Client: The site on the CARDB protein is a face of beta strands where small polar threonines lie beside long, positively charged side chains. How does a binder grip a surface so comfortable in water?

The target sequence is: MTLVKYSTGPVENAINTVTVPGESRTFFAKAVNNGSSNATVRVRLFRLNGAKTLVSTFTFTLAPGSSSFRVLNVANLVQFEVEYTTNSEHVLVSGWGKNATGRLVAAHRFSPTELAKKSFGKHSKHYKHYKHYKKH

The starting minibinder, 75 residues long, is: SAEEALAEARQIIREAFTEAGVDDEEGFERLVALAREAKERKSDALYQQVQQLTDEYGPQLSDEKFFRLVDLLMN

Here is the predicted structure of the unmutated complex.
Amino acid sequence: MTLVKYSTGPVENAINTVTVPGESRTFFAKAVNNGSSNATVRVRLFRLNGAKTLVSTFTFTLAPGSSSFRVLNVANLVQFEVEYTTNSEHVLVSGWGKNATGRLVAAHRFSPTELAKKSFGKHSKHYKHYKHYKKH
Amino acid sequence: SAEEALAEARQIIREAFTEAGVDDEEGFERLVALAREAKERKSDALYQQVQQLTDEYGPQLSDEKFFRLVDLLMN
């Protein structure tokens, strides 16, 4: 089993002010399954304020060739991070912020290649179970 | 085997309840029964319901454990 994780990293949603047009109120976490079997996507939103605190979690399953999205509330988050975890390397994900009038916020657009990617659970020599030490 | 997979799934669901401080044995047993039915029937609808309820009862469950549960039920 291989898990793939994607992350926006820390996203500035600084806001304020009378004229800042870059604030997102919602973040559309999107995914498409280009594989041949069902895949699951778990999306987590974190607030970043010196600590990384879970705000919400959403999970959905994608049939082959299907797409879906979840709308995350980021209106009160000055800085946030979105993480996507999936059990398929054939799922592509993206993120898009929208402002209060529903328009896309260009600074909060994350194409698949702009997301940090990490894969887990691939067969690797160091996974050969050298775990005989006392780890709780 | 399917029974070994369901036994591990039961343990993961227990961890989700425990980590969240949820003391609802009836809800626990019903979610475990639903997971068994989803695996036996290979039902996407029941599978999605198990995922949603697991997030509802234990949103703090780690991604590693959550996706282990996903794998146990799909295989």
């Amino acid at each position: 089993m291989t898990l793939v994780k994607y992350s926006t990293g820390p996203v500035e949603n600084a806001i304020n002010t009378v004229t800042v047009p870059g604030e997102s109120r919602t973040f559309f976490a999107k995914a498409v399954n280009n594989g041949s079997s069902n895949a699951t996507v778990r999306v987590r939103l974190f607030r970043l304020n010196g600590a990384k605190t879970l705000v919400s979690t959403f999970t959905f399953t994608l049939a082959p060739g299907s797409s879906s999205f979840r709308v995350l509330n980021v209106a009160n988050l000055v800085q946030f991070e979105v993480e996507y975890t999936t059990n398929s390397e054939h799922v592509l994900v993206s993120g898009w912020g929208k402002n209060a009038t529903g328009r896309l916020v260009a600074a909060h657009r994350f194409s698949p290649t702009e997301l940090a990617k990490k894969s887990f659970g691939k067969h690797s020599k160091h996974y050969k179970h050298y775990k005989h030490y006392k780890k709780h | 085997s399917a029974e070994e997979a369901l036994a591990e799934a039961r343990q993961i669901i227990r961890e989700a309840f425990t980590e969240a401080g949820v003391d609802d044995e009836e809800g626990f047993e019903r979610l475990v029964a639903l997971a068994r039915e989803a695996k036996e029937r290979k039902s996407d609808a029941l599978y999605q319901q198990v995922q949603q309820l697991t997030d509802e009862y234990g949103p703090q469950l780690s991604d590693e454990k959550f996706f282990r549960l996903v794998d146990l039920l799909m295989n």

Consultant: It has to repay the loss of that water with packing, hydrogen bonds or paired charges. This one approaches with helix 3, helix 4 and the loop between them. All structures and binding outcomes here are computed predictions, with nothing measured experimentally.

Client: The first round is F67→N in helix 4, where the binder's phenylalanine rests against target L3, T40, R42, T85, T86 and N87. What happens?

Consultant: The variant ranks far lower than the start and has no reliable placement on the target. A small polar amide probably cannot cover the surface that the ring spans. F67 stays.

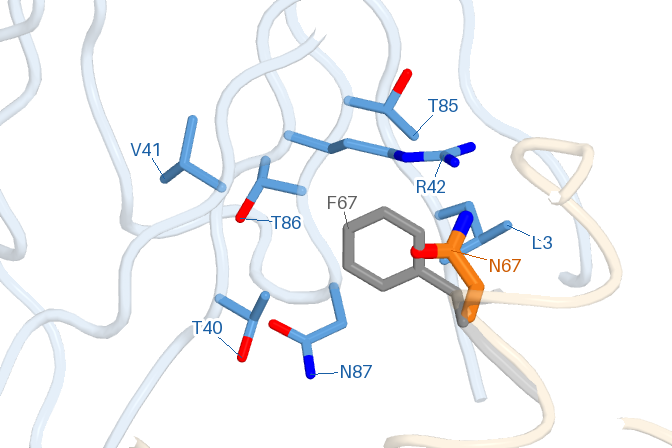
F67→N is overlaid on the earlier pose near target L3, T40, R42 and T85, with the old side chain gray, the new one orange and target residues blue. These views use one predicted model apiece and draw its polar contacts as dashes; the discussion ignores those that don't recur across predictions.

Client: What about L61→Y in the binder's loop? The leucine's backbone forms a hydrogen bond with target R42.

Consultant: It ranks lower, and its position on the target is uncertain. Tyrosine offers the same backbone atoms, so that bond does not explain the loss; perhaps the larger side chain disturbs the loop. Leucine is kept.

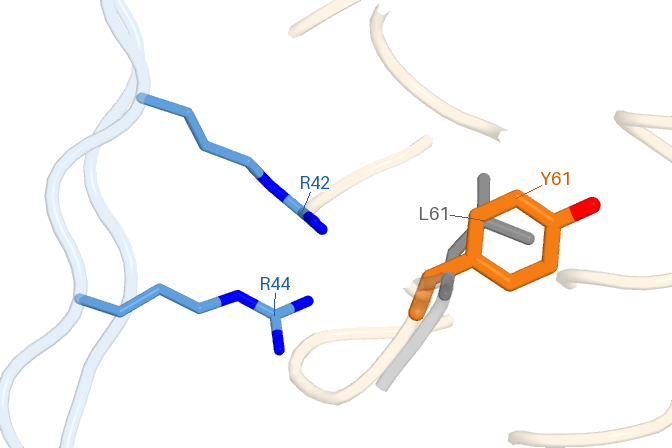
L61→Y is laid onto the earlier pose beside target R42 and R44.

Client: Binder D63, in helix 4, forms salt bridges with target K5, R42 and R44. It also touches and hydrogen-bonds to target T85, and lies near the like charge of E83. How does D63→Q fare?

Consultant: That change is predicted to diminish binding sharply, and no dependable pose emerges. Glutamine can still form hydrogen bonds, but losing the charge likely costs more than any relief from target E83. The start remains the best design so far.

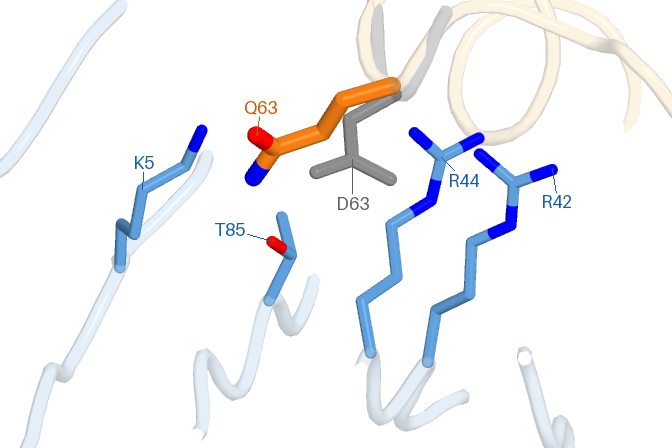
D63→Q is superimposed on the earlier pose among target K5, R42, R44 and T85.

Client: In helix 3, binder Q51 lies against target T59 and hydrogen-bonds to T61. What does Q51→F do?

Consultant: It ranks higher and is carried forward. The ring still meets target T59, though the hydrogen bond goes. Binder Q48 now bonds to the backbone of target T59 and T61, and binder M74 reaches target N38, so the benefit may come from how the helices settle.

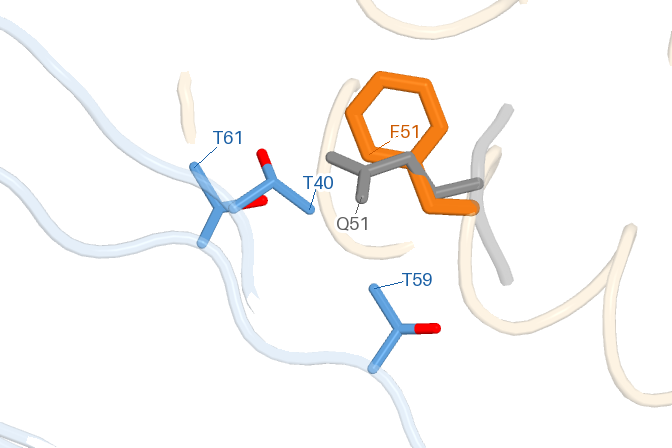
Q51→F is shown with target T40, T59 and T61.

Client: The next round pairs Q48→I with F67→Y. Binder Q48, in helix 3, makes those backbone bonds and touches target F60, while F67 covers the patch around target L3 and T85.

Consultant: Together they rank far lower than the best design so far, leaving the complex poorly defined. Isoleucine cannot make glutamine's side-chain bonds, and tyrosine's hydroxyl may fit badly. Either could be responsible, and neither is kept.

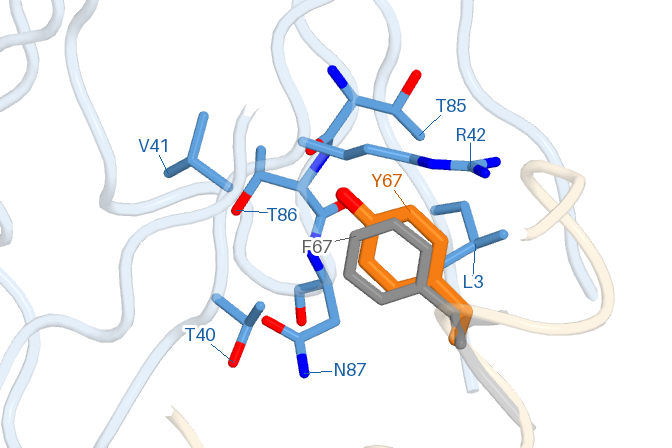
F67→Y is overlaid on the earlier pose near target L3, T40, R42, T85 and N87.

Client: Suppose Q48→M comes with F66→V. Q48 has those same contacts, and binder F66, in helix 4, leans on target R42 and T59.

Consultant: The ranking is essentially unchanged. M48 finds no lasting contact, while V66 keeps the ring's partners. Binder D55 gains a bond to the backbone of target T59, but binder F51, D71 and M74 lose packing. Gains and losses may cancel, and the pair is not adopted.

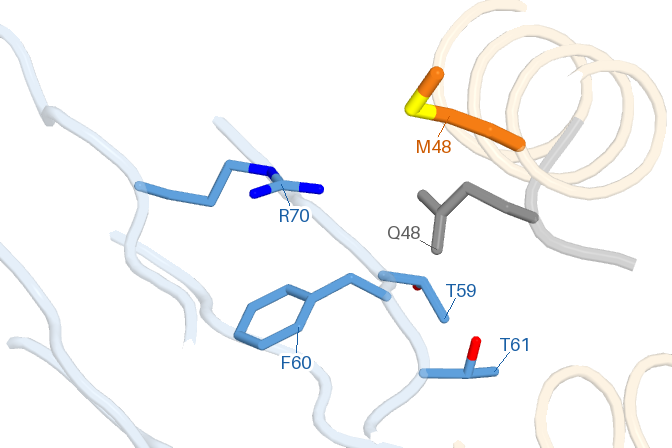
Q48→M appears beside target T59, F60, T61 and R70.

Client: And D44→V with Y47→W, both in helix 3? Binder D44 only grazes target N38, and Y47 has no consistent partner on the target.

Consultant: This pair is predicted to boost binding, and both changes join F51 in the best design so far. V44 sits against target T61, while W47 brushes target N38 and T61. Nonpolar surface may suit threonine's methyl group, though neither change can be credited alone.

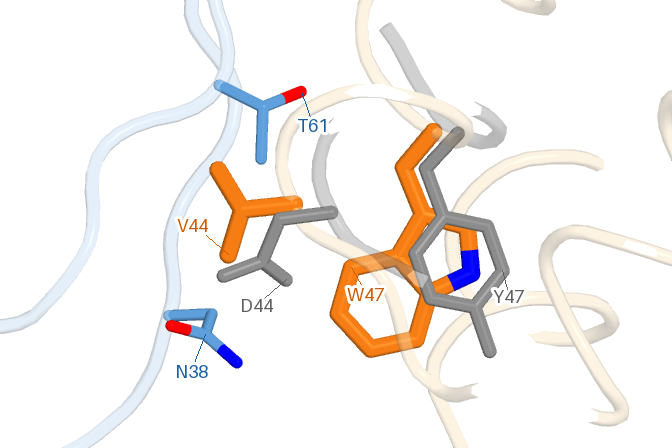
D44→V and Y47→W are drawn with target N38 and T61.

Client: How about Q48→R with L61→F? The binder's glutamine bonds to the backbone of target T59 and T61, and the leucine's backbone bonds to target R42.

Consultant: The result ranks far lower and is set aside. R48 brings a positive charge near target R70, while the backbone of F61 bonds to target R42 and R44. Binder D55 loses its salt bridge to R42, and binder V44 leaves target T61. Repulsion is plausible, but the loop change may contribute too.

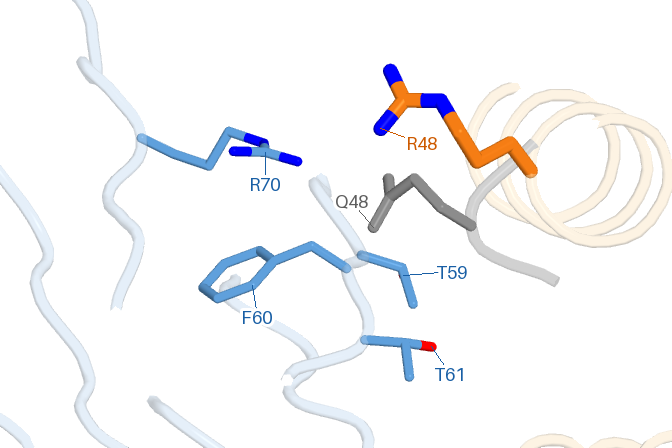
Q48→R is shown near target T59, F60, T61 and R70.

Client: P59→S changes a binder loop residue whose backbone hydrogen-bonds to target R44. Where does that rank?

Consultant: Higher, so serine is carried forward. The bond to R44 persists, and the backbone of binder G58 gains one to target R42, although binder Q52 loses its bond to the backbone of target T59. Without proline's ring, the loop may adjust better to the arginines.

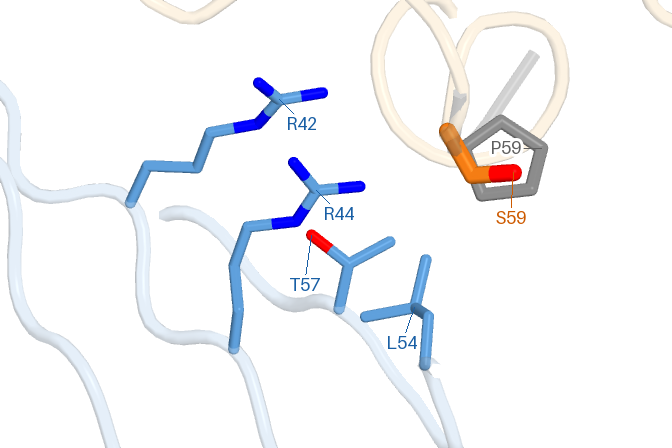
P59→S is pictured with target R42, R44, L54 and T57.

Client: Binder R68, in helix 4, makes only glancing contact with target M1. What comes of R68→L?

Consultant: Predicted binding stays about level, and R68 is retained. Leucine makes no steady contact, suggesting that this position contributes little. Elsewhere, binder Q52 regains its bond to target T59, and binder D63 touches target F120.

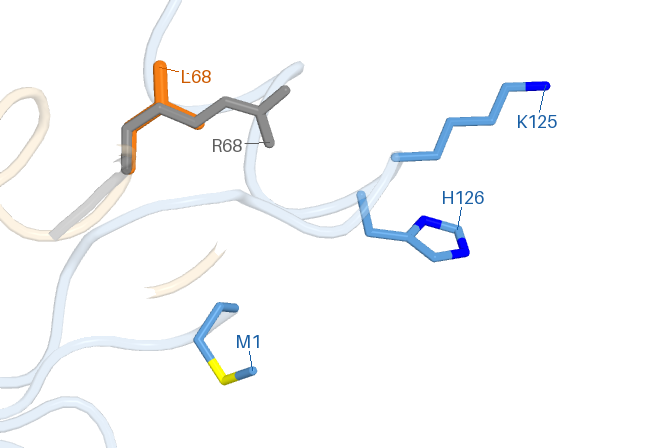
R68→L is shown with target M1, K125 and H126.

Client: Along the same helix, binder D71 rests on target M1. What about D71→A?

Consultant: It ranks about the same, so D71 stays. Alanine only skims M1, and binder Q52 again bonds to the backbone of target T59. Neither the charge nor the packing of D71 seems essential.

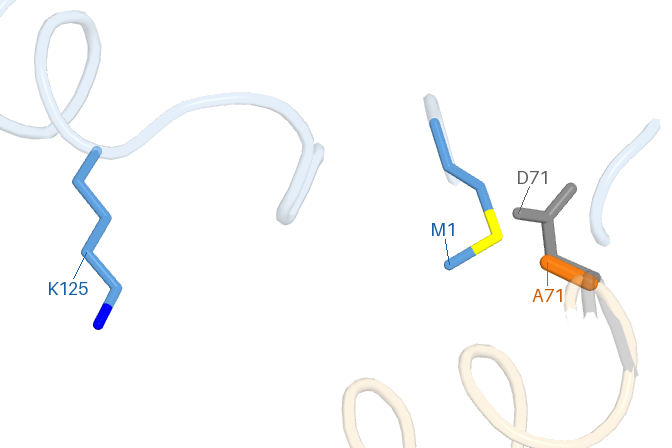
D71→A appears with target M1 and K125.

Client: F66→D puts an acid where the binder's ring lies against target R42 and T59. How does that turn out?

Consultant: It is predicted to diminish binding greatly and is dropped. D66 does form a salt bridge with R42, but binder D55 loses its packing there and its bond to target T57. Since valine was tolerated in a paired change, this position probably needs nonpolar contact more than another charge.

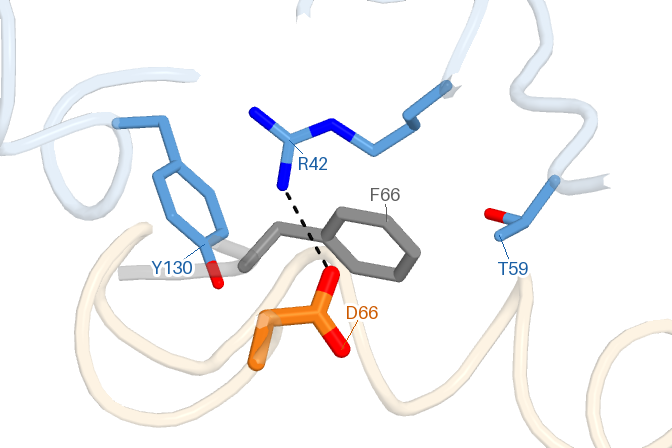
F66→D is drawn among target R42, T59 and Y130.

Client: In the best design so far, binder F51 only lightly touches target T40, T59 and T61. What does F51→S give?

Consultant: A design that ranks far lower, so F51 remains. Serine does pack against T59, but binder W47 loses target N38, Q48 loses target F60, and D55 stops packing on target R42. The ring's own contacts do not explain this. Its bulk may support the surrounding interface in a way that serine and glutamine cannot.

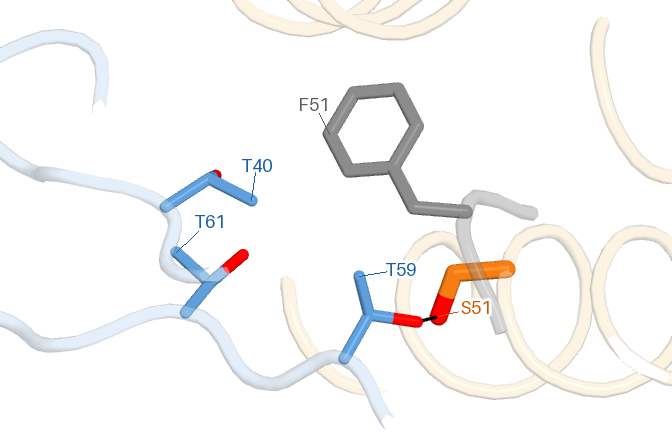
F51→S is shown beside target T40, T59 and T61.

Client: Binder F67 now contacts target M1, L3, T40, R42, T85, T86 and N87. What happens with F67→L?

Consultant: Leucine ranks far lower and is not kept. It holds on to the rest of that patch but misses target T40 and R42. Being hydrophobic is apparently not enough here, and the ring's reach and flat shape likely matter.

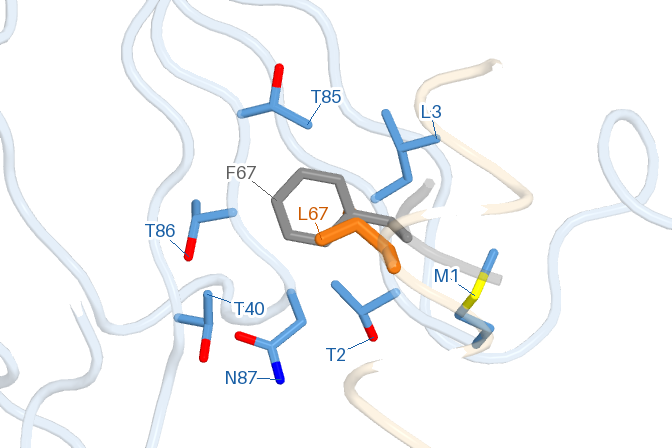
F67→L is pictured with target M1, L3, T40, T85 and N87.

Client: And D63→I? The binder's aspartate currently has salt bridges to target K5 and R42 and a hydrogen bond to T85.

Consultant: This is predicted to diminish binding by a wide margin, so D63 stays. Isoleucine lies against target R42, T85 and F120, but the salt bridges vanish, as do the backbone bonds from binder G58 and L61 to R42. Taken with the glutamine result, that points to a need for negative charge.

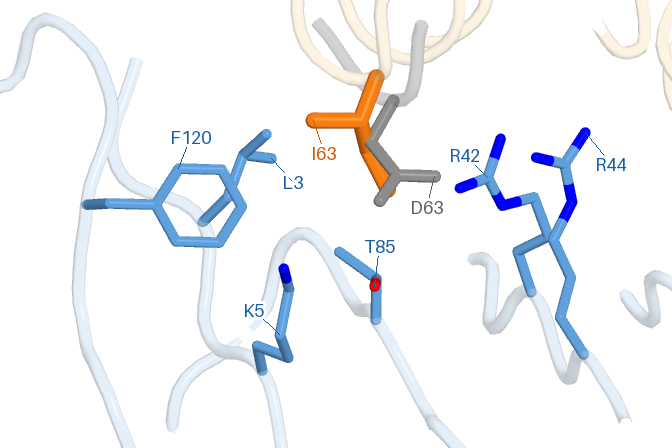
D63→I is shown among target K5, R42, R44, T85 and F120.

Client: In the binder's loop, G58 bonds to target R42 through its backbone. How does G58→Q do?

Consultant: It ranks far lower, and glycine is retained. Q58 keeps the backbone bond and adds a side-chain bond to R42, but binder D55 loses its salt bridge and packing with that arginine, along with its bond to target T57. The added side chain may displace a more valuable partner.

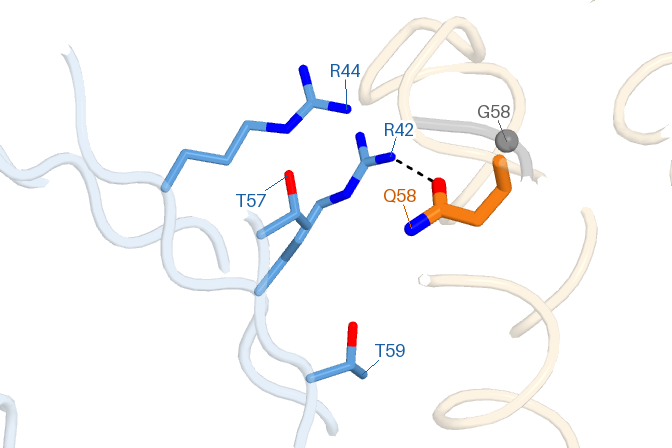
G58→Q appears with target R42, R44, T57 and T59.

Client: Which design is best overall?

Consultant: The one carrying D44→V, Y47→W, Q51→F and P59→S. It ranks far higher than the start, and its interface is predicted with confidence.

Its sequence is: SAEEALAEARQIIREAFTEAGVDDEEGFERLVALAREAKERKSVALWQQVFQLTDEYGSQLSDEKFFRLVDLLMN

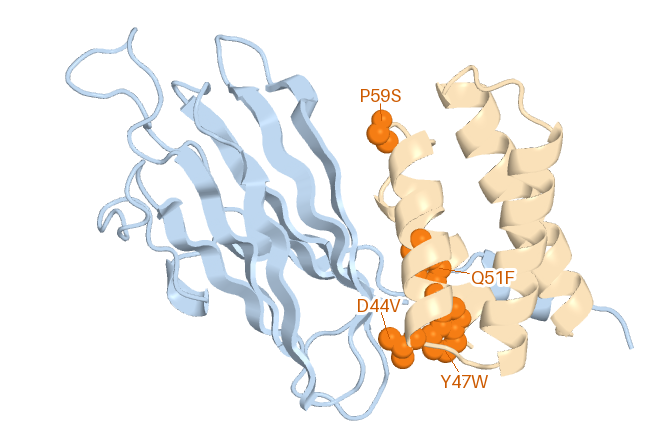
The whole final complex shows the target in pale blue and the binder in pale orange, with side chains that differ from the start as orange spheres.

Client: So what does this target want from a binder?

Consultant: The predictions favor surrounding target R42 with acids, backbone bonds and nonpolar packing. Binder D63 pairs with it and with target K5, and binder D55, though never varied, adds another salt bridge. The binder's loop supplies backbone bonds to target R42 and R44, doing best with G58, S59 and L61.

For packing, they favor phenylalanine at binder position 67, spanning target L3, T40 and T85, and a nonpolar side chain at 66. Along helix 3 they favor F51 and the V44 and W47 pair, near target T59, T61 and N38, with Q48 bonding to the target's backbone. Binder positions 68 and 71 look tolerant.

They disfavor neutralizing binder D63, shrinking the rings at 51 or 67, putting an acid at 66, adding bulk at 58 or 61, and possibly placing positive charge near target R70. A new salt bridge or hydrogen bond can accompany weaker predicted binding, so weigh each against the contacts that its neighbors lose.